User: The target is nicotinamidase from Actinomycetes: MTRALIVVDVQNDFCEGGALAVAGGAAVAGAITGYLREHADRYATVVATRDWHRGLPDTNDGHFASGADPDYVSTWPEHCVAGTPGAELHPDLRLPDGTLAVVKGEGRQDYSGFSGRVVDAAQPDLAASLRAAGVTEVDVVGLATDHCVAATAWDARAAGFGVRVLTDLTAAVAAPTAVAALTRLAQAGVELATR
The starting minibinder is: GRKKGSEVGWTLKKEGDRIVLKIRLDEEDAEVLEEFDFEYEREEEEDSVTLTIYIPKEKVEEADDFIEKLAEILVKKPDFVKELLEEL

A model of the two together, with the target as the first chain:
Amino acid sequence: MTRALIVVDVQNDFCEGGALAVAGGAAVAGAITGYLREHADRYATVVATRDWHRGLPDTNDGHFASGADPDYVSTWPEHCVAGTPGAELHPDLRLPDGTLAVVKGEGRQDYSGFSGRVVDAAQPDLAASLRAAGVTEVDVVGLATDHCVAATAWDARAAGFGVRVLTDLTAAVAAPTAVAALTRLAQAGVELATR
Amino acid sequence: GRKKGSEVGWTLKKEGDRIVLKIRLDEEDAEVLEEFDFEYEREEEEDSVTLTIYIPKEKVEEADDFIEKLAEILVKKPDFVKELLEEL
């Protein structure tokens, strides 16, 4: 079996001090770095996804709130605007050379890394790129458990990969939404595990 | 205090009307969980024990003592563990 690690959205805006901070985000960045220093040999491929939105006024298909307060379900404050420090990966996240970069949310609401594009690649589709590399299994980590991590894990499973979420290498926006997301994934055949 | 959270591996799956928890533990923690009235399988390794515990979904609501002990071993809040098991 050939396995990939998908590191979801460990970006400054999703960590402490960012526009849409997730509690524990910086700790997750460091934990993933430590994990990869010990266990990178488990993976044929490492992928890092990033939200890569257009700035306000919203032209990301309604993703940012327009004139009203965000509802934190379908509308969000401005975050991860392409080319800004908020969209950069957290500095404590250290990834191996050869990590595939995926950007998503380019004028869209993309939550899943599988809706994005592999940067500077002849094959921009993530699922096809992983299959071409012989990947059959994926582990999913990063931010946030209940949103982009869950959406990416769901799409990976729907695309036919064996999927694990390494839950101790994720951080959630809220406990109830994390439980709902994780149970839905498990019911669909995604394994919930620890590193 | 125990150093367990970072060394405890587990997986969680639904199989029909039961929840399957596979968890790797030291002997002391494994013996704690084995004392509860759930069917389990035990596999010994050089430095650890792996338990596969079969939890009937209908018994989760009355399993507070088990959930408390499991949460201690996992270094998680009991309410989080209970809710996860109940929603599966």
Where do they meet?

Advisor: The binder's first strand and preceding loop hydrogen-bond to target Leu192 and Thr194, while its third helix rests against the target helix bearing Val179 and Thr183. All structures here are computed rather than measured, as is every verdict on whether binding rises, falls or holds.

User: Does the binder mutant p.Leu12Lys + p.Leu84Met + p.Leu88Asn weaken or strengthen the predicted association?

Advisor: It weakens it, so the starting design stays. Binder Leu12 pairs backbones with target Leu192, Leu84 grazes the target helix, and Leu88 leans on target Thr183. The mutant has no reliable placement, perhaps because two leucines turn polar.

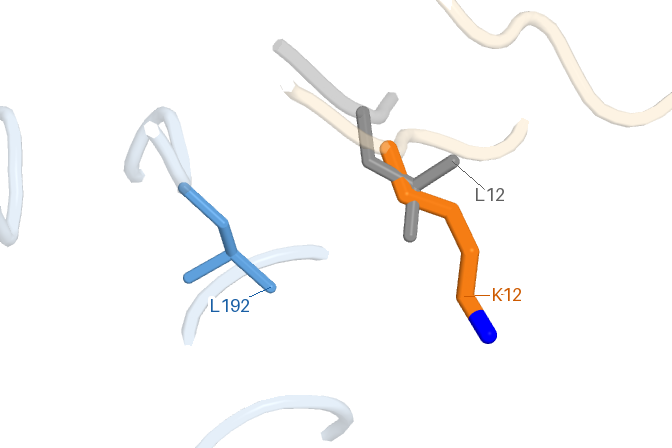
p.Leu12Lys near target Leu192, overlaid on the earlier pose, with the old side chain gray, the new one orange and the target blue. Dashes in these pictures mark polar contacts in a single prediction; the text counts only contacts that most of the models share.

User: Is p.Phe80Met + p.Glu83Lys + p.Glu87Tyr predicted to bind more strongly than the starting design?

Advisor: No, more weakly. All three original side chains touch target Val179, and binder Glu87 also reaches target Thr183. That helix face changes in both shape and charge, but with no trustworthy pose the cause is unclear.

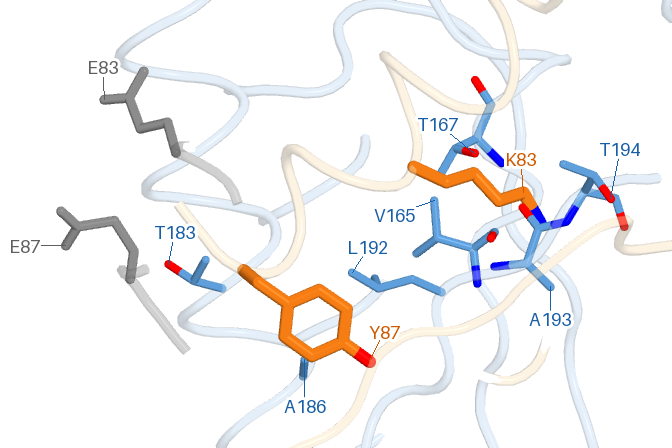
p.Glu87Tyr and p.Glu83Lys overlaid on the earlier pose, with target residues including Thr183, Ala186 and Leu192.

User: What does p.Lys76Phe + p.Phe80His + p.Leu84Met do to predicted affinity?

Advisor: It raises it greatly, making this the best design so far. Binder Lys76 has no lasting contact, whereas Phe76 lies against target Thr167 and Leu182. Met84 settles onto target Leu182 and Thr183, which leucine only brushes, and His80 still touches target Val179. Covering nonpolar surface plausibly helps, but the pose also shifts and binder Arg24 gains a salt bridge to target Glu191, so no single mutation earns the credit.

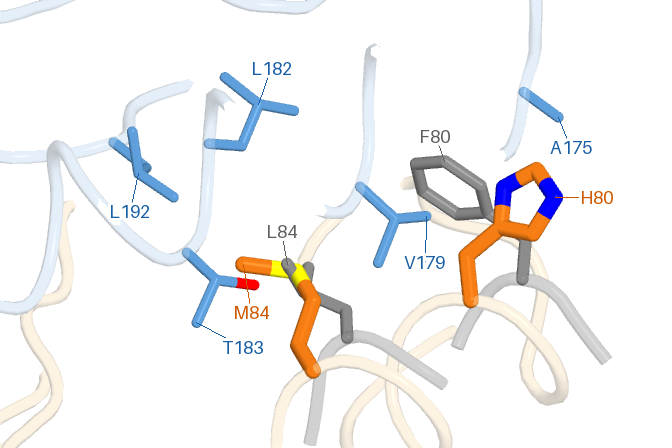
p.Leu84Met and p.Phe80His with target Val179, Leu182 and Thr183.

User: Does p.Val75Ile + p.Phe76Val strengthen or weaken the modelled association?

Advisor: It weakens it sharply. In the best design so far, binder Val75 touches target Thr194, and Phe76 covers target Thr167 and Leu182. The mutant's position is uncertain. Valine may be too short to replace the ring, though the bulkier Ile75 could also interfere.

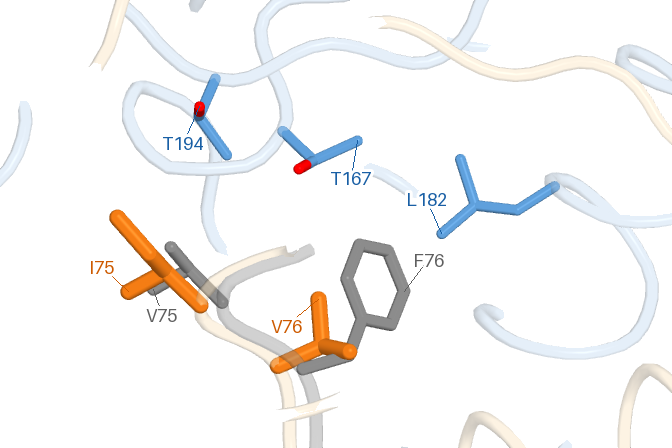
p.Phe76Val and p.Val75Ile with target Thr167, Leu182 and Thr194.

User: Is p.Trp10Tyr + p.Phe76Asn + p.Glu87Tyr a stronger predicted binder than the best design so far?

Advisor: No, far weaker. Binder Trp10 hydrogen-bonds to target Leu192 and rests against it, while Glu87 only skims the target helix. Shrinking Trp10 and making Phe76 polar probably costs two nonpolar contacts, although no dependable pose emerges to show this.

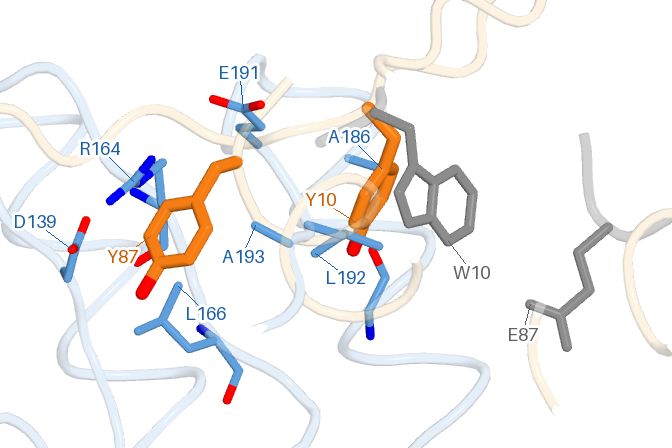
p.Trp10Tyr and p.Glu87Tyr overlaid on the earlier pose, with target residues including Leu166, Leu182 and Leu192.

User: What happens to computed affinity with p.Glu7Gln + p.Val8Leu + p.Thr11Val + p.Leu12Met?

Advisor: It falls. Binder position 7 trades a salt bridge with target Arg42 for hydrogen bonds to target Arg164 and Thr194. Leu8 keeps backbone pairing with target Thr194 but loses another hydrogen bond to it. Val11 still touches target Glu191, and Met12 presses closer to target Ala186. The losses may outweigh the added packing.

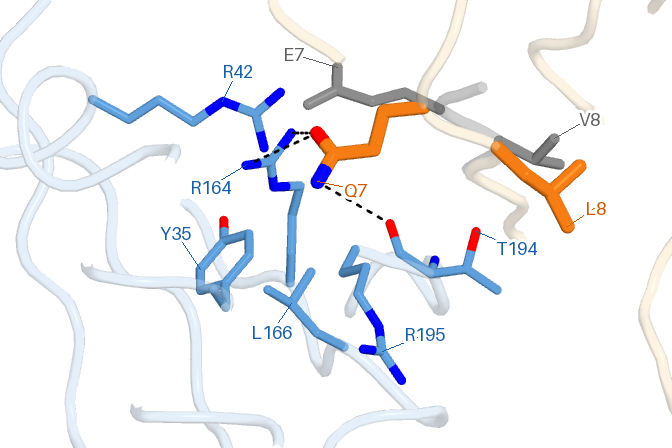
p.Glu7Gln and p.Val8Leu with target Arg42, Arg164, Thr194 and Arg195.

User: Is the association predicted to weaken or strengthen with p.Arg2Ala + p.Leu12Gln + p.His80Leu + p.Glu87Gln?

Advisor: It weakens considerably, and the mutant cannot be placed with confidence. Of the original binder residues, only His80 makes a firm contact, with target Val179; Leu12 and Glu87 are marginal, and Arg2 has no stable partner. Losing the ring may matter, but the four mutations cannot be separated.

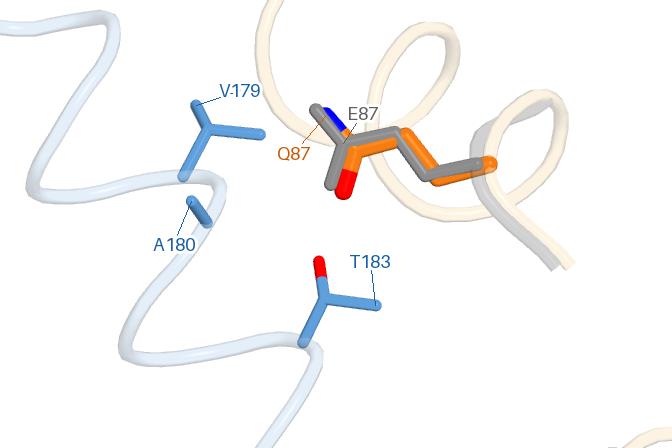
p.Glu87Gln overlaid on the earlier pose, with target Val179, Ala180 and Thr183.

User: Is p.Leu12Val + p.Arg24Leu expected to bind more tightly than the best design so far?

Advisor: No, much less tightly. Binder Val12 grazes target Ala186 and Gln187 just as leucine does. On the second strand, Arg24 bridges to target Glu191 despite the like charge of target Arg164 nearby, whereas Leu24 holds no contact. Binder Val8 also loses a hydrogen bond to target Thr194. Either loss could contribute.

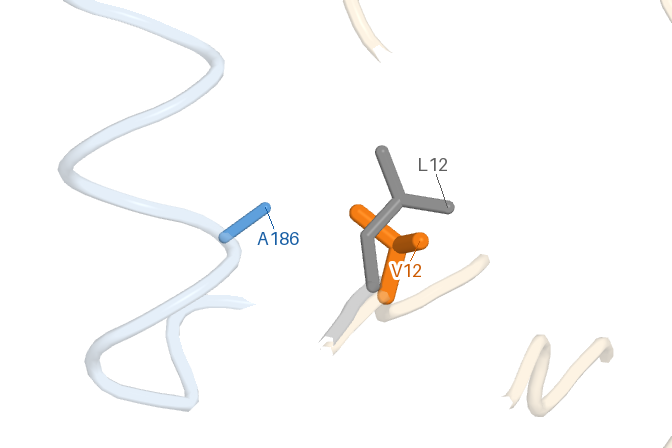
p.Leu12Val beside target Ala186.

User: How does p.Glu62Asp + p.His80Phe affect predicted affinity?

Advisor: It raises it, and both mutations are carried forward. Binder His80 touches only target Val179, but the restored Phe80 spans target Ala178, Val179 and Leu182. Binder Glu83, Glu87 and Leu88 also gain packing on that helix. Position 62 stays off the interface, so the likelier explanation is a more hydrophobic ring on a nonpolar patch.

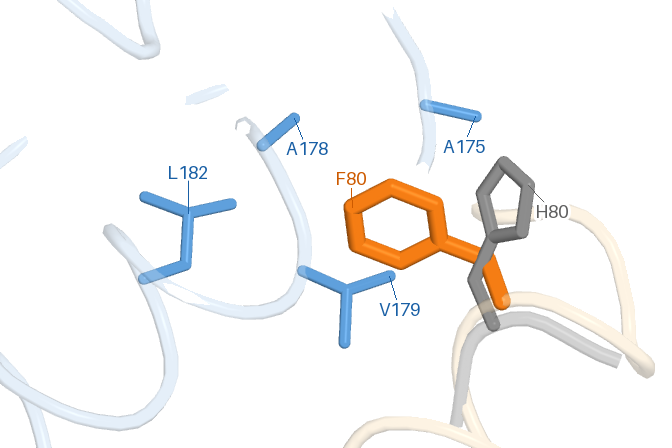
p.His80Phe with target Ala175, Ala178, Val179 and Leu182.

User: Does p.Gly9Ile + p.Phe36Ala + p.Ala71Gly weaken or strengthen modelled binding?

Advisor: It weakens it markedly. Binder Ile9 lies against target Glu191, which glycine scarcely reaches, but the Arg24 salt bridge to that residue disappears, as does a hydrogen bond from binder Val8 to target Thr194. Binder positions 36 and 71 have no persistent target contact before or after. Glycine might loosen the binder's second helix, an effect the contacts cannot establish.

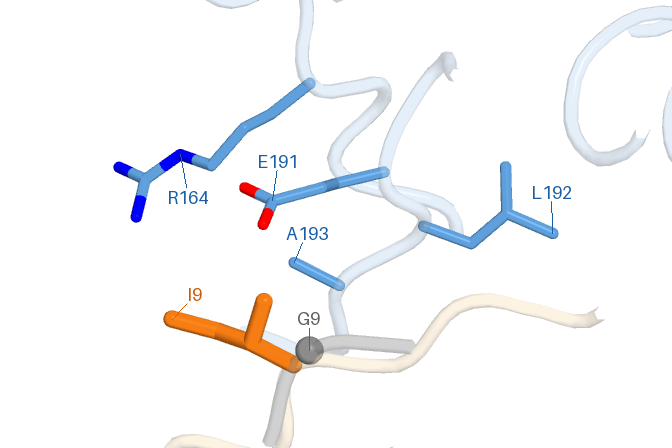
p.Gly9Ile with target Arg164, Glu191, Leu192 and Ala193.

User: Is p.Glu7Lys + p.Gly9Ile + p.Phe36Ala + p.Leu85Phe a stronger predicted binder than the best design so far?

Advisor: Yes, far stronger, and it takes over as the best design so far. Binder Glu7 by now only brushes the target. Lys7 lies along target Arg164 and hydrogen-bonds to the backbone of target Thr194 and Arg195, apparently offsetting the like charges of target Arg42 and Arg164. Ile9 again meets target Glu191, while Ala36 and Phe85 stay off the interface.

Ile9, Ala36 and the lost Arg24 salt bridge are shared with the previous mutant, so the contrast presumably comes from Lys7, Phe85 or keeping Ala71.

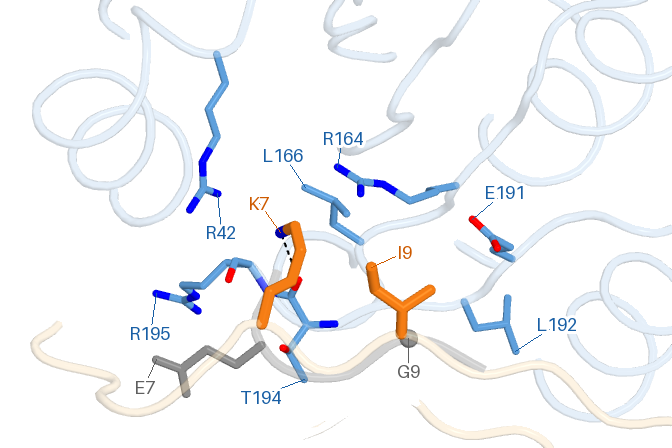
p.Glu7Lys and p.Gly9Ile with target Arg42, Arg164, Glu191, Thr194 and Arg195.

User: What does p.Val8Leu + p.Glu87Gln do to computed affinity?

Advisor: It lowers it steeply. Binder Leu8 again keeps backbone pairing with target Thr194 but drops the additional hydrogen bond, and Lys7 loses its bond to target Arg195. Gln87 only skims target Val179, Ala180 and Thr183, where glutamate sits snugly. Valine's compact, branched shape may hold the loop better, though both ends of the interface suffer.

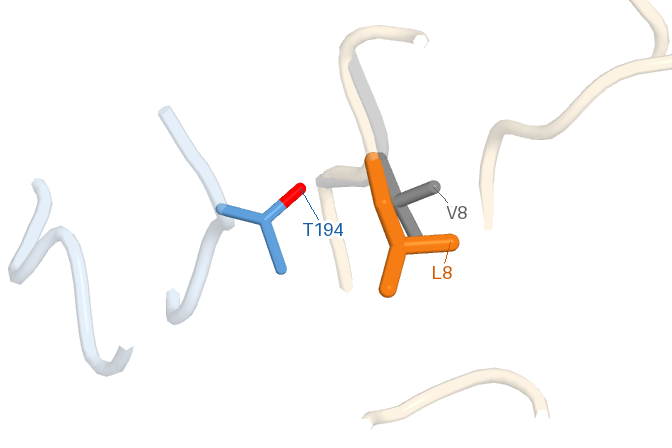
p.Val8Leu beside target Thr194.

User: Does p.Leu74Asn + p.Phe76Trp strengthen or weaken the predicted association?

Advisor: It weakens it severely, leaving no credible pose. Binder Leu74, in the second helix, only lightly touches target Thr167 and Thr194. Tryptophan may be too large for the spot Phe76 fills against target Thr167 and Leu182, but the polar Asn74 could share the blame.

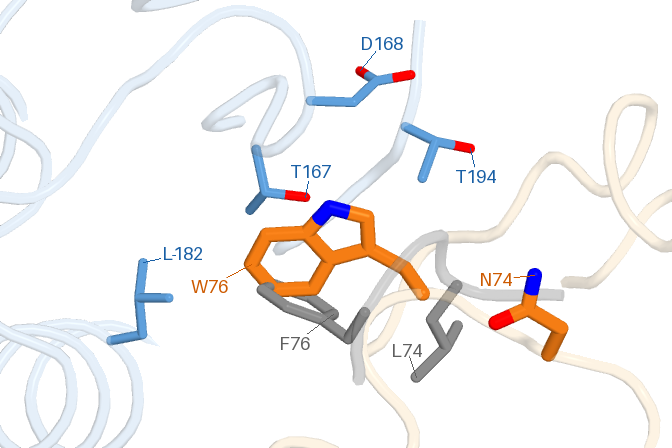
p.Phe76Trp and p.Leu74Asn with target Thr167, Asp168, Leu182 and Thr194.

User: Is p.Leu74Asn + p.Val75Ser + p.Phe80Ile + p.Glu87Ile modelled as a stronger binder than the best design so far?

Advisor: No, weaker. Binder Asn74 remains peripheral, and Ser75 gives up valine's packing on target Asp168. Ile80 keeps target Val179 but loses Ala178 and Leu182, while Ile87 loses target Ala180. Thinner coverage is the likely cost. This mutant holds a pose with Asn74, which casts more suspicion on Trp76 in the previous one.

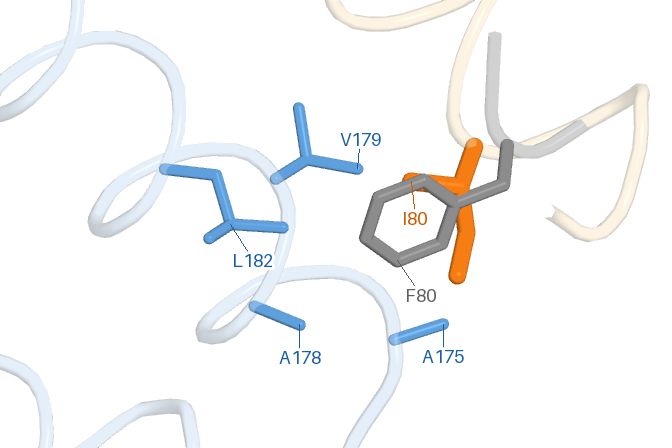
p.Phe80Ile with target Ala175, Ala178, Val179 and Leu182.

User: What is the predicted effect of p.Phe76Ala + p.Glu83Gln on affinity?

Advisor: It lowers it. Binder Ala76 no longer reaches target Thr167 or Leu182, whereas Gln83 touches target Val179 as glutamate does. The missing ring is the likelier cause, and a new salt bridge between binder Lys4 and target Glu38 does not appear to compensate.

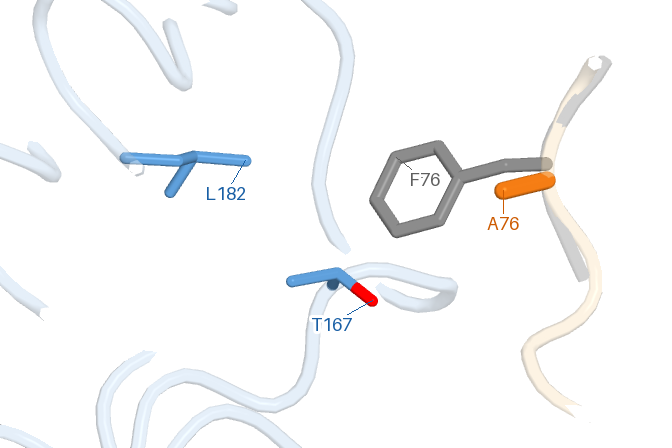
p.Phe76Ala with target Thr167 and Leu182.

User: Which design is best overall?

Advisor: The one carrying p.Glu7Lys + p.Gly9Ile + p.Phe36Ala + p.Glu62Asp + p.Lys76Phe + p.Leu84Met + p.Leu85Phe. It is predicted to bind far better than the start, through a confidently modelled interface.

Its sequence is: GRKKGSKVIWTLKKEGDRIVLKIRLDEEDAEVLEEADFEYEREEEEDSVTLTIYIPKEKVEDADDFIEKLAEILVFKPDFVKEMFEEL

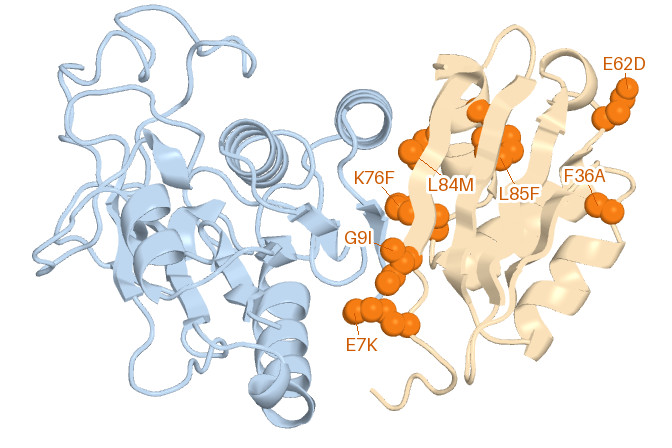
The whole final complex, with the target pale blue, the binder pale orange and side chains that differ from the start as orange spheres.

User: What does this target want from a binder?

Advisor: The predictions favor backbone pairing alongside a nonpolar patch. For the pairing, binder Val8 and Trp10 bond to target Thr194 and Leu192, the long Lys7 reaches the backbone of target Thr194 and Arg195, and Ile9 and Thr11 rest on target Glu191.

For the patch, they favor phenylalanine at binder positions 76 and 80, covering target Thr167, Ala178, Val179 and Leu182, with flexible, hydrophobic Met84 over target Leu182 and Thr183. Binder Val75, Glu83, Glu87 and Leu88 complete the edges.

They argue against smaller, polar or bulkier residues at binder position 76, giving up the phenyl ring at 80, leucine at 8, and replacing Glu87. Every mutant changes several residues, so these preferences remain inferences from combinations.